User: The target is a DUF4248 domain-containing protein from Bacteroidaceae.

Target sequence: MKENEHGDGEFRLRIYGKSELACLYFPDRSPETARRNLYRWMYRCPSIREGLAALGHDKHRKFFLKPEVEVIVRGLGEP

Starting nanobody, numbered sequentially: QVQLQESGGGLVQPGGSLRLSCAASGFTFSYSGMSWVRQAPGEGREWVSAINADGTFTYYADSVKGRFTIARDNVKNTLYLLMDSLKSDDTAVYYCARVNLRDYRTLKANIWGQGTQVTVSS

Backbone model:
């Protein structure tokens, strides 16, 4: 009995803009603040740091690639 | 056919211990934050504990800190609650639940289990 949560809202594993993904995790924050918060959570999670390093994550790119998104959700959980 | 199924409840004396298990199927358990919530007879539900997807972060209600331990096994798709030093006030039906990161420490959840009864009585 949970269809009252509106829309399907189901998270999909795909490429995301960094601010796009961050705003899914922190919908009540500005995109910049949401992104800073997401990185703060990510860096405190060793499996994410190690997984992103193994993937060669480019912190200057504006997107997370699909494998990077998987590393993030395996650490934090889906937004 | 998403399912959470709790087990391990029972009758125990004060000061005793129990381990609850919650078997997950039909969704990707390793991508999910999880929580335990309990409901005592005649009362509303009370959040107990939560854990993020890889287990790095754990959270506990003040009423259970130091006595309960949340854990997960992502290979077996199972969530656990280790309960030590049980008191009569811990008597309740315990539910596991799948939660989003922002909803830890709340009663909001995407998926609920059926519950397992824990009774602490001398």
């Amino acid at each position: 009995m949970k269809e009252n949560e509106h829309g399907d809202g189901e998270f999909r594993l795909r490429i995301y803009g960094k601010s796009e993904l961050a705003c899914l995790y922190f919908p009540d924050r500005s995109p910049e603040t949401a992104r800073r918060n997401l990185y703060r959570w990510m860096y405190r999670c060793p499996s994410i740091r190690e997984g992103l390093a193994a993937l060669g994550h480019d912190k200057h790119r504006k997107f997370f690639l699909k494998p990077e998104v998987e590393v993030i959700v395996r650490g934090l959980g889906e937004p | 056919q998403v399912q959470l199924q709790e087990s391990g409840g029972g009758l125990v004396q004060p000061g005793g211990s129990l381990r609850l298990s919650c078997a997950a199927s039909g969704f990707t358990f390793s991508y999910s934050g999880m929580s335990w919530v309990r409901q005592a007879p005649g009362e509303g539900r009370e959040w107990v504990s939560a854990i993020n997807a890889d287990g790095t972060f754990t959270y506990y209600a003040d009423s259970v800190k130091g006595r309960f331990t949340i854990a997960r096994d992502n290979v077996k798709n199972t969530l656990y609650l280790l309960m030590d030093s049980l008191k009569s006030d811990d008597t309740a039906v315990y539910y596991c639940a799948r939660v989003n990161l922002r909803d830890y420490r709340t009663l909001k959840a995407n998926i609920w289990g059926q519950g397992t009864q824990v009774t602490v009585s001398s």

Expert: All structures and outcomes here are computed predictions, untested by experiment.

User: What does the binder substitution Phe57→Lys do in CDR2?

Expert: It brings a large predicted loss. Phe57 rests against the target's Trp41 and Arg44, while the lysine variant has no reliable pose. Trading a ring for a positive charge beside an arginine is plausibly unfavorable. The starting design remains the template, the best design so far.

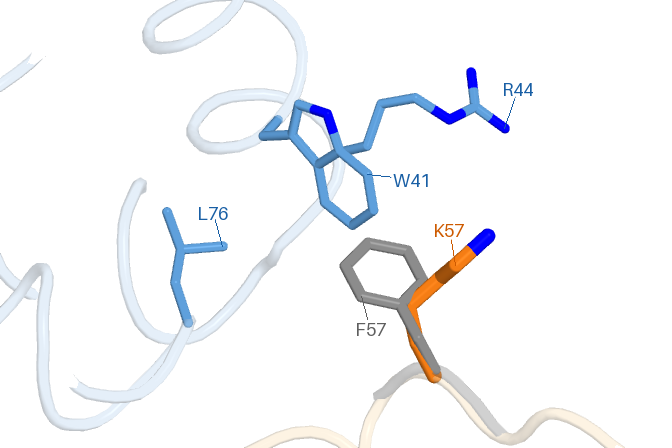
Phe57→Lys overlaid on the earlier pose near Trp41 and Arg44, with the old side chain gray, the new orange and target residues blue. The close-ups each come from a single predicted structure, whose polar contacts are dashed; the text goes by what most predictions agree on, which may be fewer bonds.

User: And Asp54→Asn, in the same loop?

Expert: This trial is a predicted loss. Asp54 hydrogen-bonds to the target's Ser47 and, backbone to backbone, to Gly75. The variant cannot be placed confidently, so the cause is unclear.

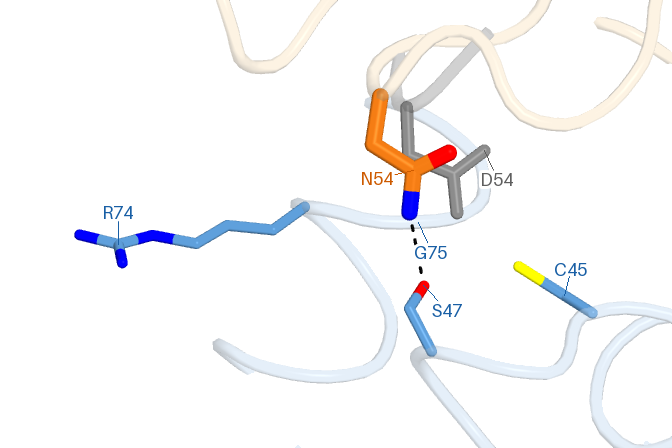
Asp54→Asn near target Ser47 and Gly75.

User: What about Leu101→Tyr in CDR3?

Expert: A large predicted gain makes this the template. Leucine touches the target's Trp41, whereas tyrosine lies against Tyr25, Phe26 and Leu76 and forms a backbone hydrogen bond with Glu78. Its ring probably suits this aromatic, hydrophobic patch better. The binder's Ala53 and Tyr104 also gain contacts along target residues 74 to 76.

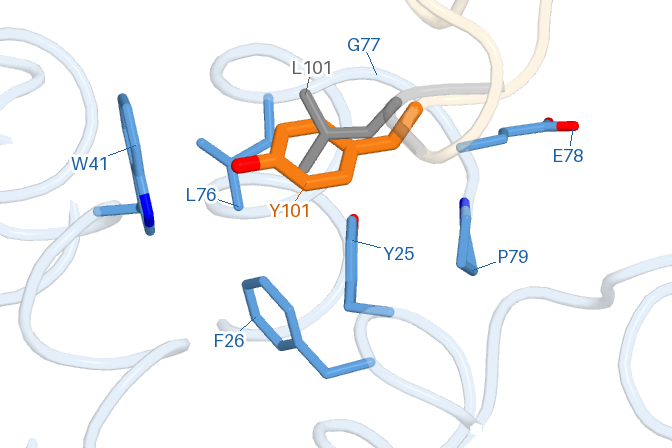
Leu101→Tyr among target Tyr25, Phe26, Trp41 and Leu76.

User: How does Ala53→Pro fare in CDR2?

Expert: The predicted loss is large. Proline touches target residues Arg74 through Gly77 but has no amide hydrogen, and alanine's backbone bond to Gly75 disappears. The binder's Asp54 also loses its hold on that glycine, and Thr56 leaves target Cys45. The loop may sit less well in this template.

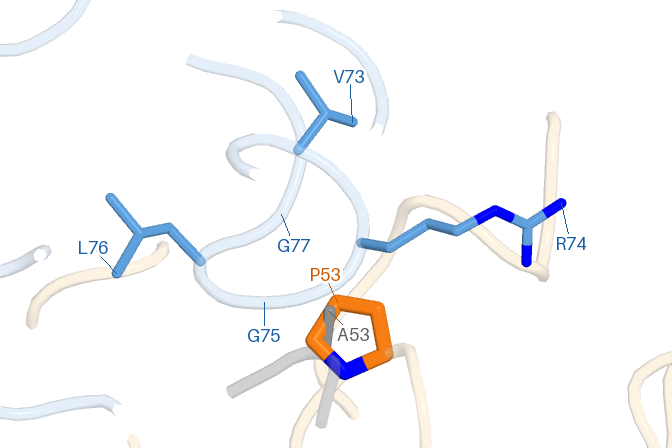
Ala53→Pro beside target Val73 through Gly77.

User: What if Asn52→His in CDR2 comes with Asn100→Arg in CDR3?

Expert: Together they give a predicted gain, and both enter the template. Position 52 trades a hydrogen bond to the target's Gly75 backbone for packing against Trp41, while position 100 stays against target Pro79. The binder's Tyr101 now touches and hydrogen-bonds to that tryptophan, though Thr56 loses target Cys45. Neither substitution can be credited alone.

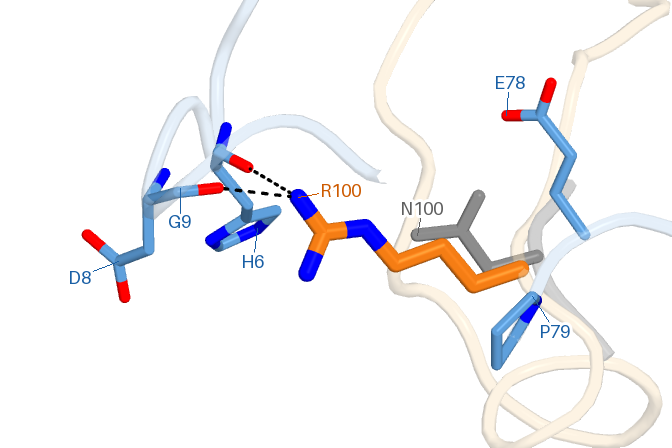
Asn100→Arg near target Glu78 and Pro79.

User: And Asp54→Ser with Tyr104→Met in CDR3?

Expert: The prediction is essentially unchanged, so the template stays. Ser54 gives up the target's Ser47 but keeps the backbone bonds to Arg74 and Gly75 and adds a hydrogen bond to Gly75. Met104 loses tyrosine's bond to the target's Leu76 backbone. These changes may offset each other, or each may matter little.

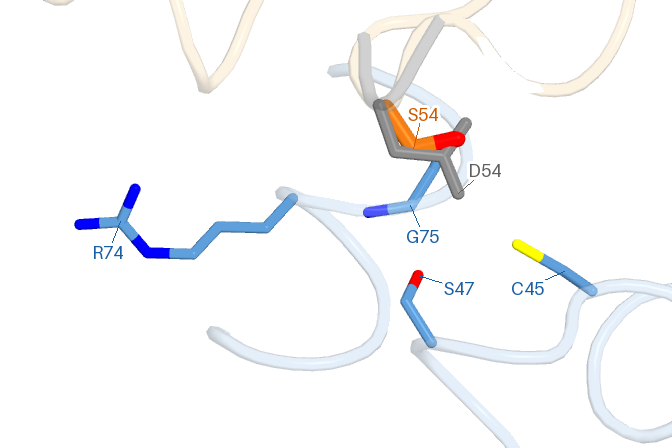
Asp54→Ser near target Ser47, Arg74 and Gly75.

User: What does Ala53→Pro do now that His52 and Arg100 are present?

Expert: It comes out about even and is not kept. Binder positions 53 and 54 again lose their backbone bonds to target Gly75, but His52 now bonds to that glycine and touches target Leu76. This may compensate, suggesting that a substitution's cost depends on its neighbors.

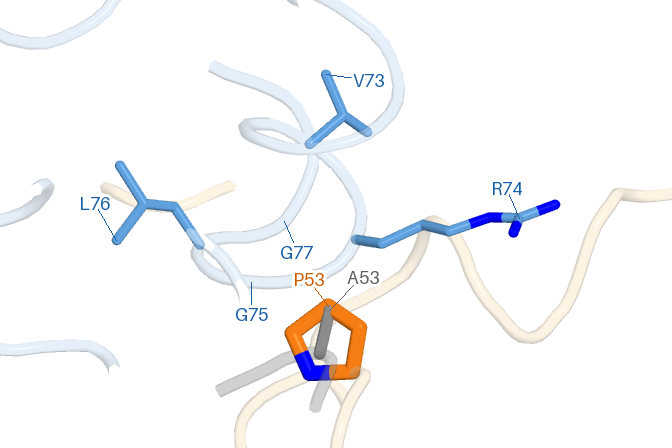
Ala53→Pro alongside target Arg74, Gly75 and Leu76.

User: How about Phe57→Met?

Expert: A loss is predicted. In this template phenylalanine spans the target's Trp41, Arg44 and Cys45, while methionine reaches only Trp41. A flexible hydrophobic chain seems a poor replacement for the broad ring.

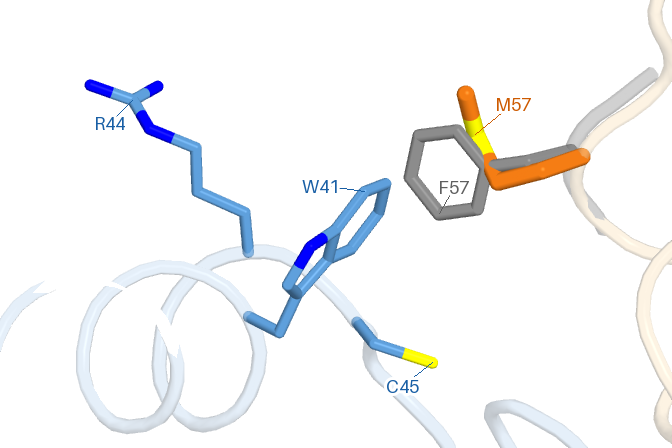
Phe57→Met beside target Trp41, Arg44 and Cys45.

User: What comes of Arg98→His with Tyr101→Trp, both in CDR3?

Expert: The pair produces a large predicted loss. His98 only grazes the target's Glu78, where arginine forms a salt bridge. Trp101 keeps tyrosine's packing partners but lacks its hydrogen bond to target Trp41. Either missing polar contact could contribute.

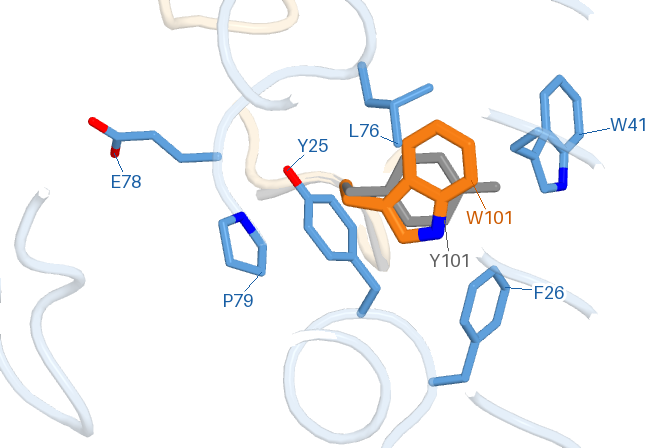
Tyr101→Trp among target Tyr25, Phe26 and Trp41.

User: And Arg98→Glu with Tyr104→Trp?

Expert: That is a predicted loss. The salt bridge to target Glu78 and the bond to the Leu76 backbone vanish, and the binder's Tyr101 stops packing against target Trp41. Repulsion between the two glutamates is plausible, but the trial does not separate the substitutions.

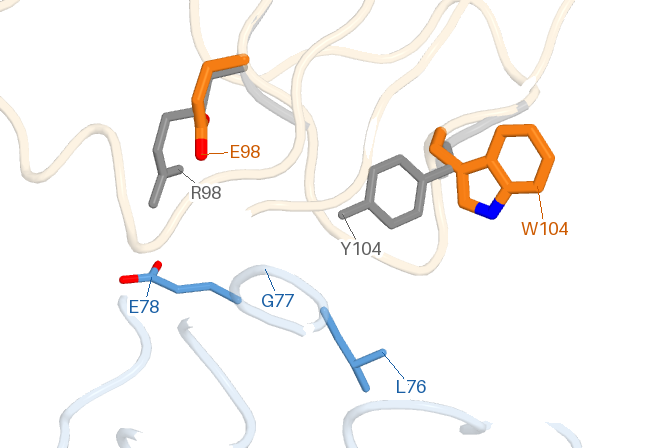
Arg98→Glu and Tyr104→Trp near target Leu76, Gly77 and Glu78.

User: What about Asp54→Phe with Tyr59→Leu in CDR2?

Expert: They lead to a large predicted loss. Phe54 still touches the target's Ser47 and Gly75 but cannot make the side-chain bond to Ser47, and Leu59 loses tyrosine's faint contact with target Trp41. A bulky ring may fit poorly at the polar site, though position 59 could share the blame.

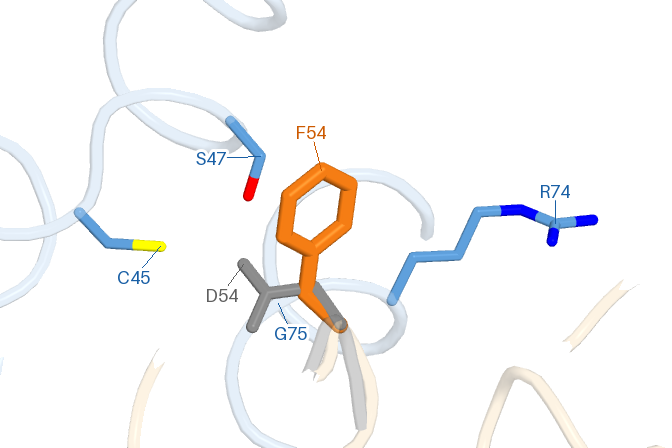
Asp54→Phe beside target Ser47 and Gly75.

User: Suppose Ala53→Pro and Phe57→Lys are combined?

Expert: The result is a large predicted loss. No dependable pose emerges to show what becomes of their contacts around the target's Gly75 and Trp41. Proline alone is neutral on this template, so lysine is the likelier cause.

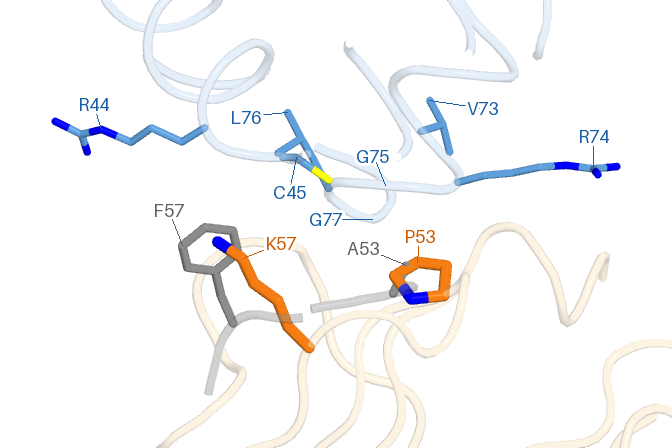
Ala53→Pro and Phe57→Lys near target Arg44, Cys45 and Gly75.

User: What happens with Tyr101→Leu?

Expert: Going back carries a large predicted loss. Leucine touches the same target residues but makes neither the hydrogen bond to Trp41 nor the backbone bond to Glu78. Other contacts slip too, including a bond from the binder's Ser30 to target Arg74. Hydrophobic contact alone appears insufficient here.

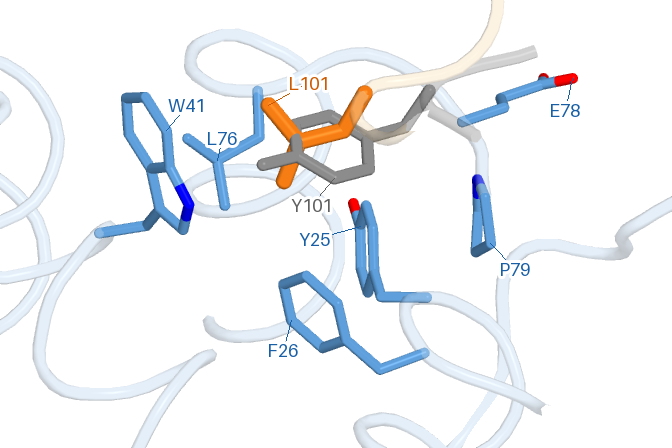
Tyr101→Leu among target Tyr25, Trp41 and Glu78.

User: And Tyr101→Pro?

Expert: Here too the predicted loss is large. Proline keeps the target's Tyr25 and Trp41 but exchanges Phe26 and Leu76 for Gly77 and Pro79, and tyrosine's hydrogen bonds are gone. Its small ring, with no hydrogen to donate, probably cannot serve this patch.

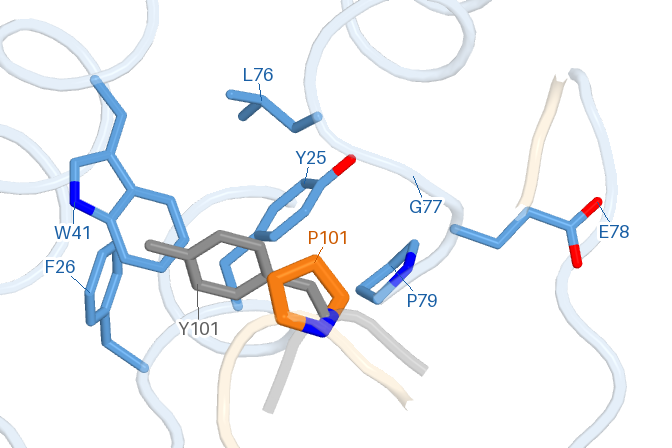
Tyr101→Pro near target Tyr25, Trp41, Gly77 and Pro79.

User: How does Ala53→Ser do alongside Tyr101→Leu?

Expert: It amounts to a large predicted loss. Ser53 hydrogen-bonds to the target backbone at Val73, Arg74, Gly75 and Gly77, but Leu101 again lacks tyrosine's hydrogen bonds. Whatever serine adds does not rescue the leucine variant.

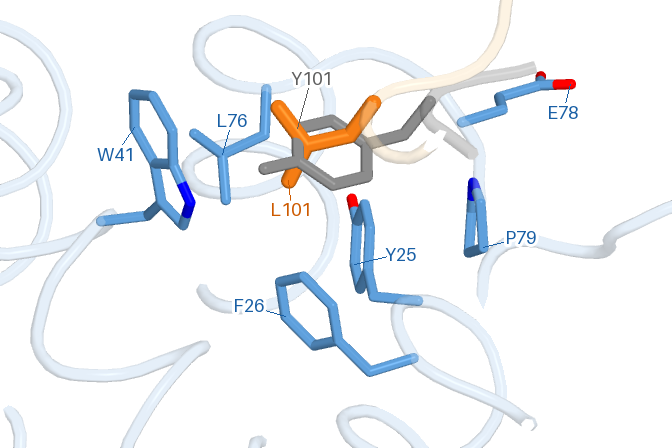
Tyr101→Leu beside target Phe26, Trp41 and Leu76.

User: What does Asp54→Asn do on the current template?

Expert: As before, a loss is predicted. Asparagine retains the hydrogen bonds to the target's Ser47, Arg74 and Gly75, losing only the packing against Ser47. The neutral serine variant also lacks that packing and the negative charge, so neither clearly explains this result.

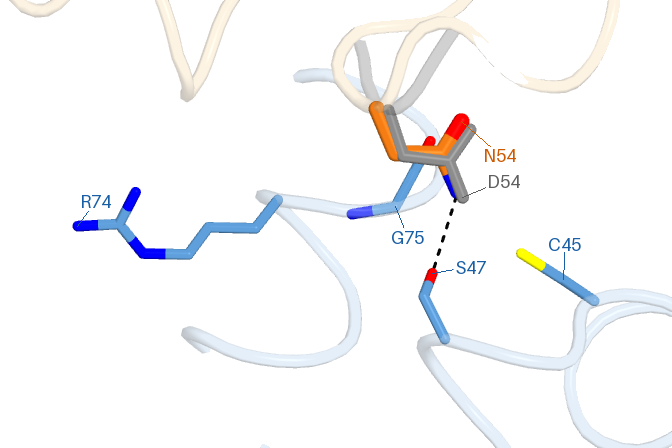
Asp54→Asn with target Ser47, Arg74 and Gly75.

User: And His52→Arg with Ile111→His in CDR3?

Expert: This trial shows a large predicted loss. Arg52 still touches target Trp41, and position 111 has no stable contact either way. However, the binder's Asp54, Phe57 and Tyr101 each lose some contact. Arginine may crowd them, or His111 may disturb CDR3.

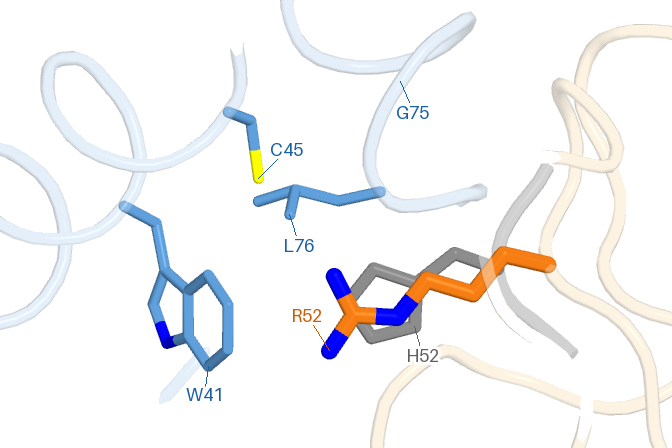
His52→Arg near target Trp41 and Leu76.

User: What about Lys108→Ser in CDR3?

Expert: No real change is predicted, and the template stands. Neither side chain steadily engages the target, which fits that outcome.

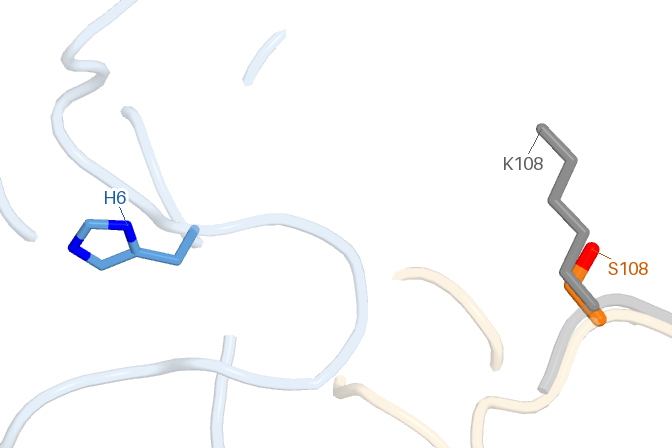
Lys108→Ser with target His6.

User: How does Gly33→Met fare in CDR1?

Expert: It yields a predicted gain and joins the template. Glycine just brushes the target's Gly77, and methionine only lightly reaches Leu76 as well. The benefit may be indirect: the binder's His52 now packs against target Leu76, and Ala53 forms a backbone bond with it. Meanwhile Tyr104 loses its bond to that leucine, and Tyr101 loses its packing against target Trp41 while keeping the hydrogen bond.

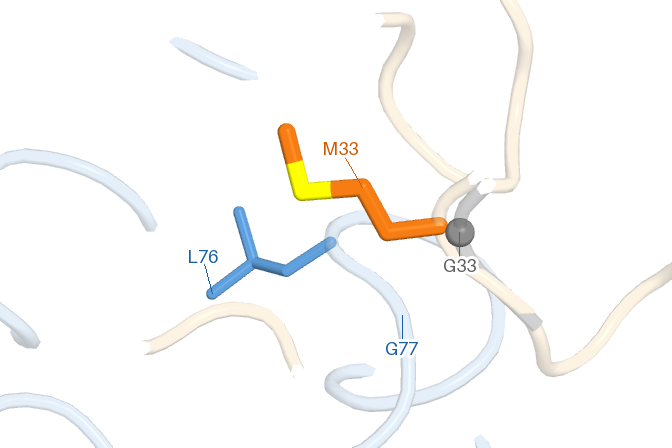
Gly33→Met beside target Leu76 and Gly77.

User: Which design is best overall?

Expert: The one carrying Gly33→Met, Asn52→His, Asn100→Arg and Leu101→Tyr, a large predicted gain over the start with a confidently modelled interface.

Its sequence: QVQLQESGGGLVQPGGSLRLSCAASGFTFSYSMMSWVRQAPGEGREWVSAIHADGTFTYYADSVKGRFTIARDNVKNTLYLLMDSLKSDDTAVYYCARVRYRDYRTLKANIWGQGTQVTVSS

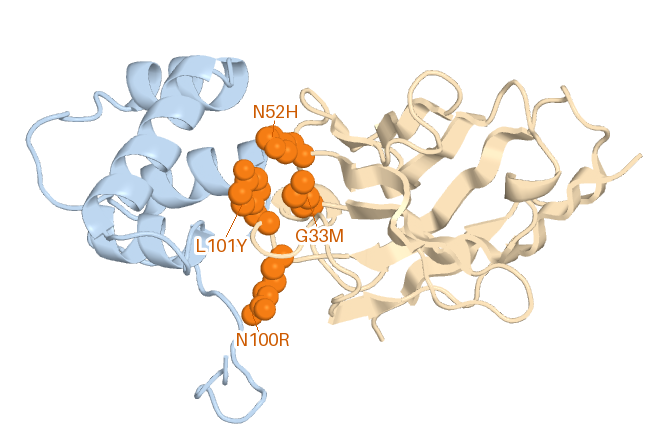
The final complex, with the target pale blue, the binder pale orange and side chains that differ from the start as orange spheres.

User: What does this target want from a binder?

Expert: The predictions favor tyrosine at binder position 101, combining packing against the target's Tyr25, Phe26 and Leu76 with hydrogen bonds to Trp41 and Glu78. They also favor Phe57 across the target's Trp41, Arg44 and Cys45, and compact residues, Ala53 and Asp54, that bond to the target backbone around Gly75. Met33 helps, as do His52 and Arg100 taken together.

Arg98's salt bridge to target Glu78 looks worth keeping, although it is never changed alone. The binder's Ser30, Tyr31 and Arg102 also line the interface, but no trial varies them.

The predictions disfavor leucine or proline at 101, lysine or methionine at 57, and asparagine at 54. Proline at 53 is at best neutral. Trp101, Phe54 and Arg52 are suspect, though each appears only with a second substitution.